# Designing a minibinder against a PemK-like toxin

Our target was a PemK-like plasmid maintenance toxin from Bradyrhizobium.

Target sequence: MFIPDEPQAGMVLSYSFLWKHEQERGETSGRKDRPSLVVLIKTGIGPGRLVYVVPITHAAPSMGDVSKLGIPLSIKQRLGLDDDRSWVDVSEYNAFVWPGLDLRPVRGPAGQRGPSEQTCLYGYVPGKYLAKIREALNLYRLSQKPNVTLR

Starting binder: DQNANPDEDIDEEELFEMLIGYAELYKVSKKEARAIIKYAVKNYRKVLTFVKIAYLIIAMMRKLYEERKAAQ

Every structure here, and every gain, loss or tie, was computed rather than measured.

## Around the target's R85 and P72

We began with I20->E, and the complex was predicted to be tighter than with the starting design. In this binder loop, glutamate rested against the target's R85, as isoleucine had, but brought an opposite charge, which probably helped. The binder's K30 also left its unfavorable spot near R85, while its Y26 lost a hydrogen bond to the backbone of target G64. This variant became the incumbent, our best design so far.

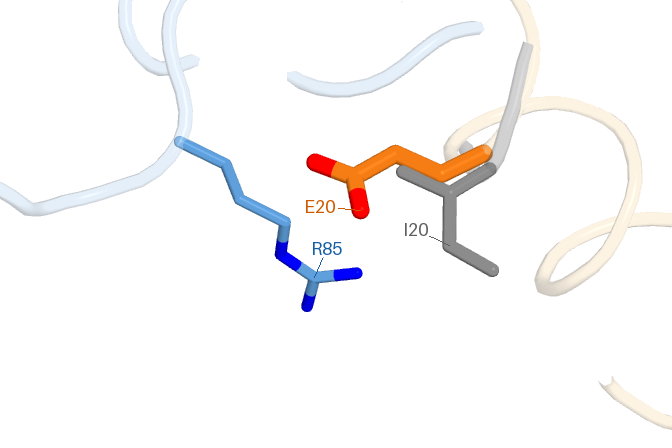
I20->E beside target R85, with the old side chain gray, the new one orange and target residues blue. Only one of the repeated predictions is pictured each time, with dashes for its possible hydrogen bonds; the text goes by what most predictions agree on, which may be fewer bonds.

The E17->K mutant was expected to bind far less avidly than the incumbent. In binder helix 1, E17 had lain against target P72 and hydrogen-bonded to the backbone of L73. Lysine made no lasting contact, and the binder's M18 also slipped off P72. A carboxylate can accept a hydrogen bond from a backbone NH and lysine cannot, which may explain the loss.

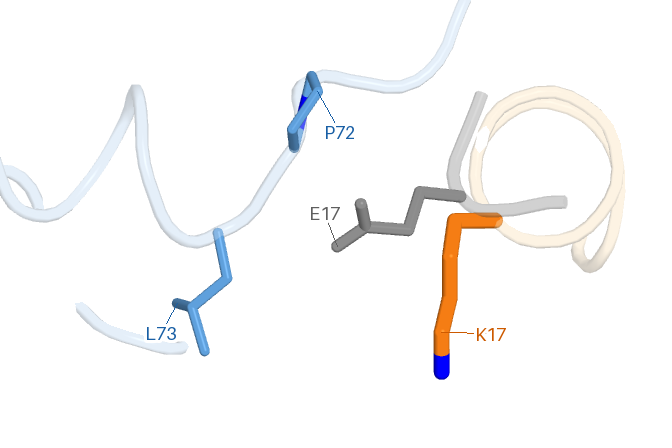
E17->K with target P72 and L73.

## Binder loops and the target's E135

The computed effect of A4->E with D7->N was neutral. Neither position, in the binder's opening loop, held a steady contact in the incumbent or the variant, so these charge changes apparently had little to act on. We kept the incumbent.

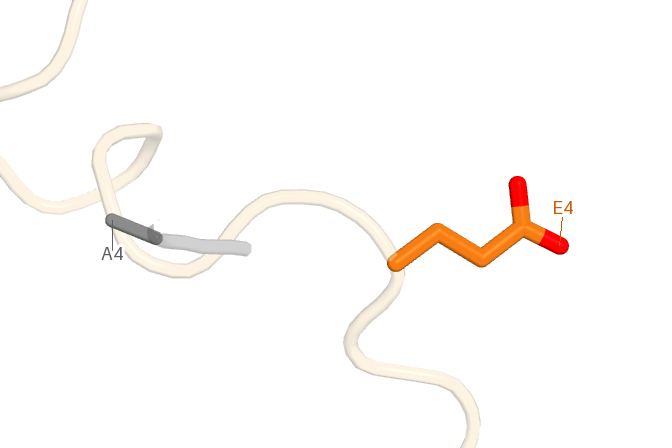
A4->E, with the old binder laid onto the new pose and no target residue close enough to draw.

With T49->S, the modelled complex was about as tight as the incumbent's. Threonine in this binder loop had both hydrogen-bonded to target E135 and leaned on it. Serine kept only the hydrogen bond, suggesting that the methyl group added little. T49 stayed.

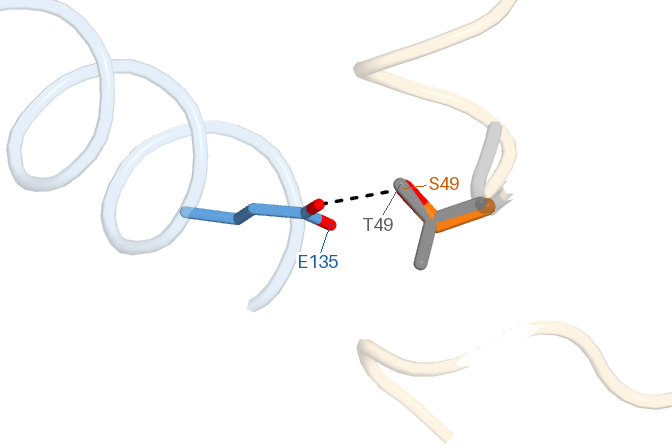
T49->S beside target E135.

The A4->E mutant, now on its own, was expected to bind much as the incumbent did. Again neither side chain settled against the target, and we retained alanine.

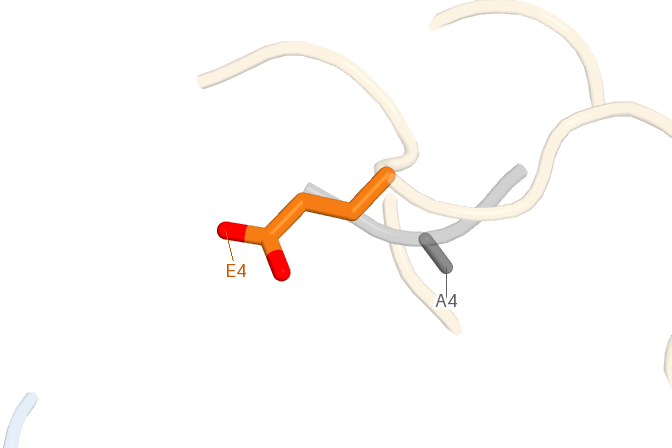
A4->E, with no target residue close enough to draw.

## Ring-bearing side chains near the target's P61 and M63

The predicted effect of G21->F with Y55->M was negative. Where the loop glycine had only grazed target P61 and W87, phenylalanine pressed against both, plus A60 and R85. In binder helix 4, Y55 had covered target A136 and L139, whereas methionine merely brushed V66 and L69. Contacts shifted elsewhere too: the binder's E20 gained a salt bridge to R85, but its Y22 lost packing on V66 and K68. We could not assign the loss to either substitution, and both were dropped.

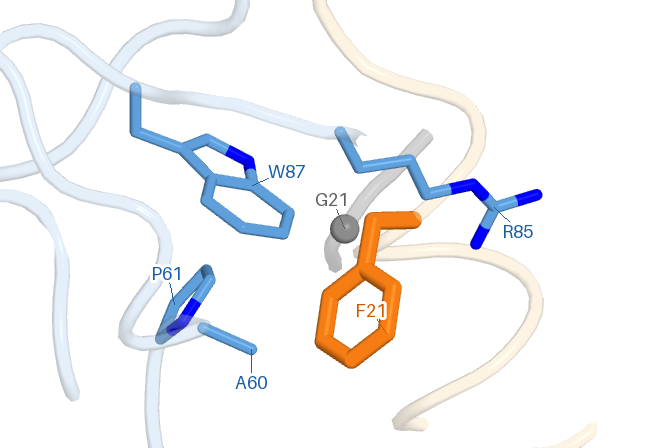
G21->F among target A60, P61, R85 and W87.

With Y26->I, the complex was predicted to be far looser. This tyrosine, in binder helix 2, had rested on target M63, and with isoleucine the binder could not be placed reliably. Perhaps a branched aliphatic group was a poor replacement for a flat ring against methionine.

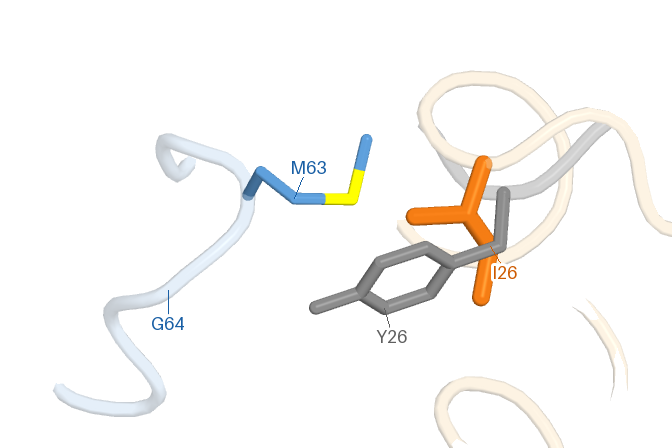
Y26->I near target M63 and G64.

The mutant carrying Y26->H and Y65->W was expected to bind more avidly than the incumbent. Both new rings, on binder helices 2 and 4, lay against target M63 as the tyrosines had. The binder's E20 gained a salt bridge to target R85 and a backbone hydrogen bond with W87, and its M18 reached K132, though its Y22 left V66. The benefit may have come from this resettling of the interface. The pair became our new incumbent.

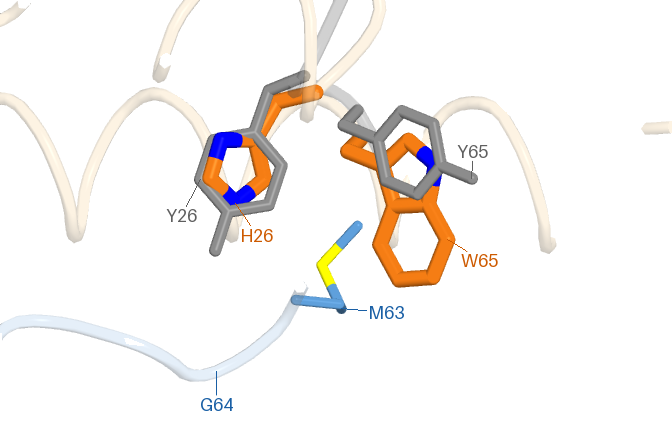
Y26->H and Y65->W with target M63 and G64.

The computed effect of Y22->L with F50->W was strongly negative. In binder helix 2, Y22 had packed against target P61 and K68 and hydrogen-bonded to the K68 backbone, while F50, in helix 4, had lain against K132. The variant had no dependable binding geometry. Leucine lacks the ring and hydroxyl, and tryptophan adds bulk, so either might have been responsible. We kept neither.

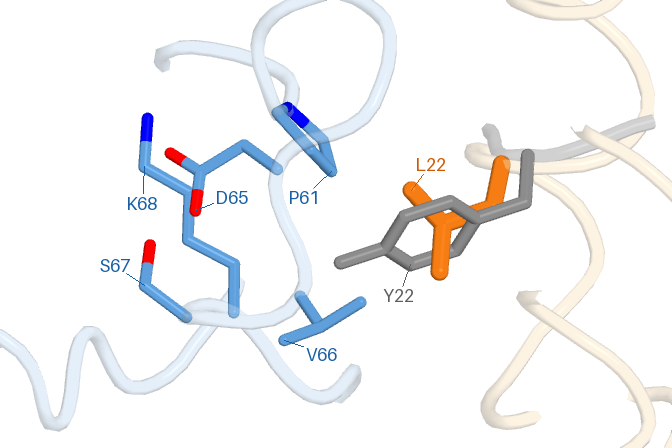
Y22->L near target P61, D65, V66, S67 and K68.

With the reversion W65->Y, the modelled complex was essentially as tight as the incumbent's. Either ring sat against target M63. That pointed to H26 as the likelier source of the earlier gain, although W65 stayed in the design.

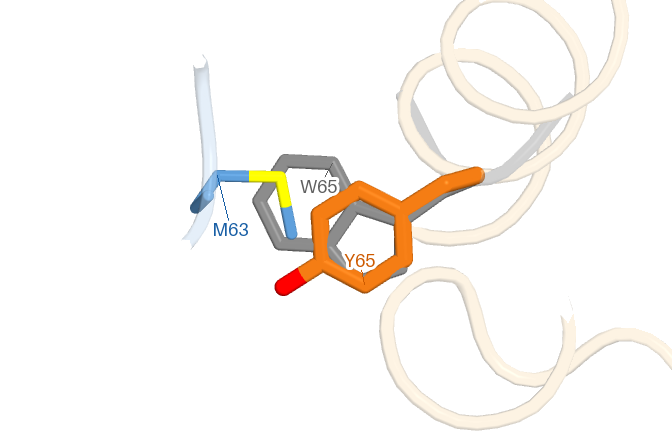
W65->Y beside target M63.

## Helix 1 against the target's P72 and L73

The E17->D mutant was expected to bind less avidly than the incumbent. Aspartate kept the charge and still touched target P72, but the hydrogen bond to the L73 backbone disappeared, as did the contact between binder M18 and P72. One methylene shorter, it probably could not reach, so charge alone seemed insufficient.

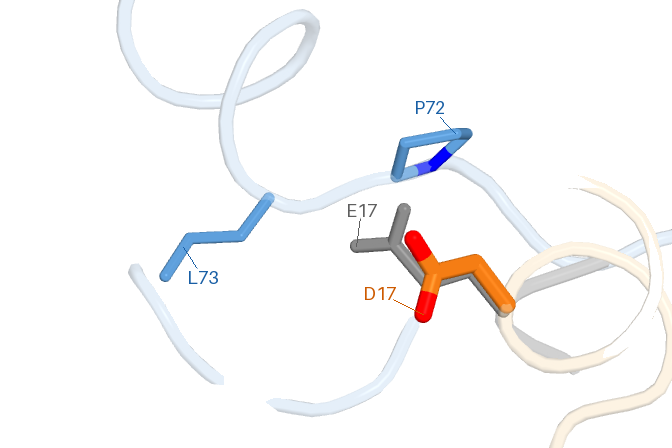
E17->D with target P72 and L73.

The predicted effect of E17->R with M18->I was strongly negative. Arginine, like lysine before it, found no stable partner. Isoleucine kept methionine's contact with target L69 and its main-chain hydrogen bond to G70, but gave up P72, Y129 and K132. The binder's E20 also lost hold of target W87. Long, flexible methionine may have suited this broad patch better, but we never changed it alone. E17 and M18 both stayed.

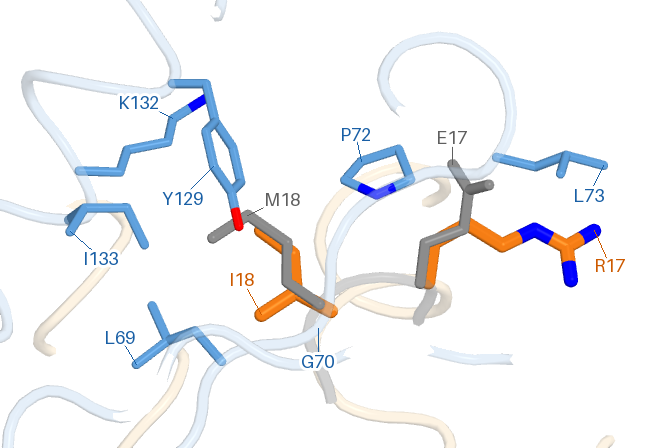
E17->R and M18->I among target L69, G70, P72, L73, Y129, K132 and I133.

## The loop before helix 4, and the face of helix 2

With V47->S, the complex was predicted to be tighter than the incumbent's. Neither valine nor serine in this binder loop touched the target consistently, so the contacts did not explain the gain. This variant became the incumbent.

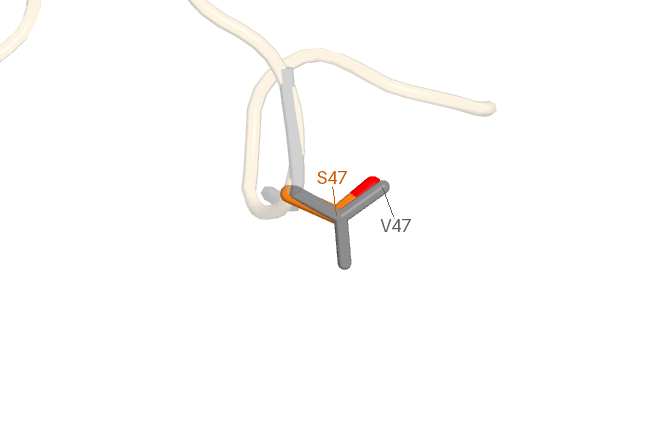
V47->S, with no target residue close enough to draw.

The mutant carrying E24->K and K52->M was expected to bind far less avidly. In binder helix 2, E24 had formed a salt bridge with target R85, and lysine now put two positive charges side by side. In helix 4, methionine leaned on target L139 just as K52 had. The binder's E20 also lost W87, and its M18 lost K132. The charge reversal was the natural suspect, though the pair could not establish that. Both were discarded.

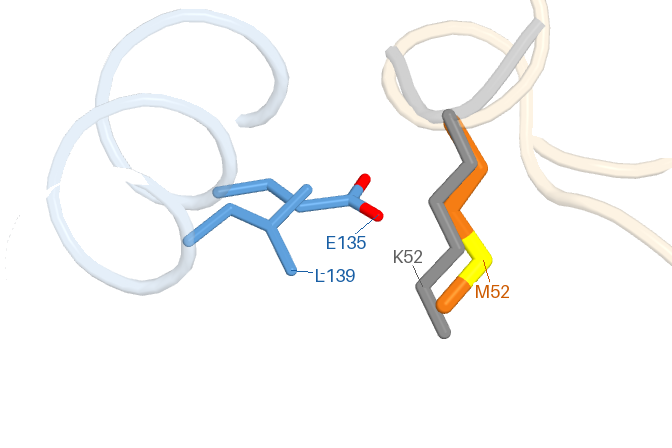
K52->M near target E135 and L139.

The computed effect of E24->M alone was strongly negative. Methionine lay against target R85 without a salt bridge, and the binder's E20 and M18 lost the same contacts as before. Even with no repulsion the cost was large, suggesting that the acid itself mattered. We kept E24.

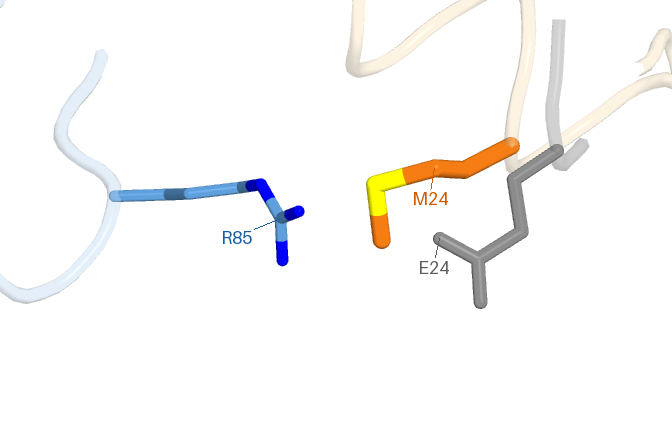
E24->M beside target R85.

With E17->D and L25->E, the complex was predicted to be far looser than the incumbent's, and no trustworthy arrangement emerged. In binder helix 2, L25 had nestled against target P61, S62 and M63. Since E17->D alone had cost less, a charge on this largely nonpolar patch probably added to the damage. Neither substitution was kept.

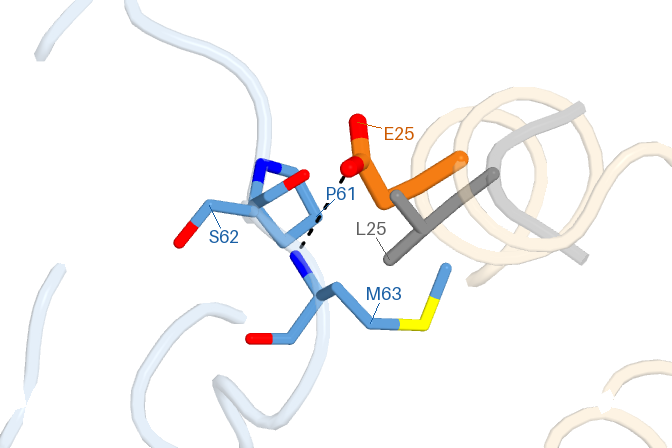
L25->E near target P61, S62 and M63.

## What the predictions favored

The best design carried I20->E, Y26->H, V47->S and Y65->W. It was predicted to bind far better than the starting design, with a confidently modelled interface.

Final binder: DQNANPDEDIDEEELFEMLEGYAELHKVSKKEARAIIKYAVKNYRKSLTFVKIAYLIIAMMRKLWEERKAAQ

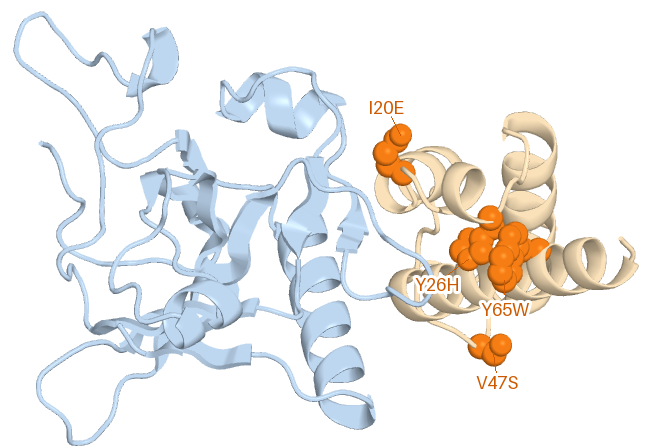
The final complex, with the target pale blue, the binder pale orange and side chains that differ from the start as orange spheres.

So what did this target want? The predictions favored glutamate at binder positions 20 and 24, facing target R85, and at 17, where it was long enough to reach the L73 backbone. Against target M63 they favored rings: histidine at binder position 26, and tyrosine or tryptophan at 65. A small hydroxyl side chain sufficed at 49, beside target E135, and serine was preferred at 47 for reasons we could not see.

The binder's M18, Y22 and L25 supplied packing along the target's loops and adjoining strand, while F50, V51, K52 and Y55 covered its helix from K132 to L139. Those tested were changed only in pairs, so the case for keeping each was less direct, as was the case for G21.

Above all, the predictions argued against a shorter or positive side chain at binder position 17, isoleucine at 26, removing the acid at 24 and, more tentatively, placing a charge at 25.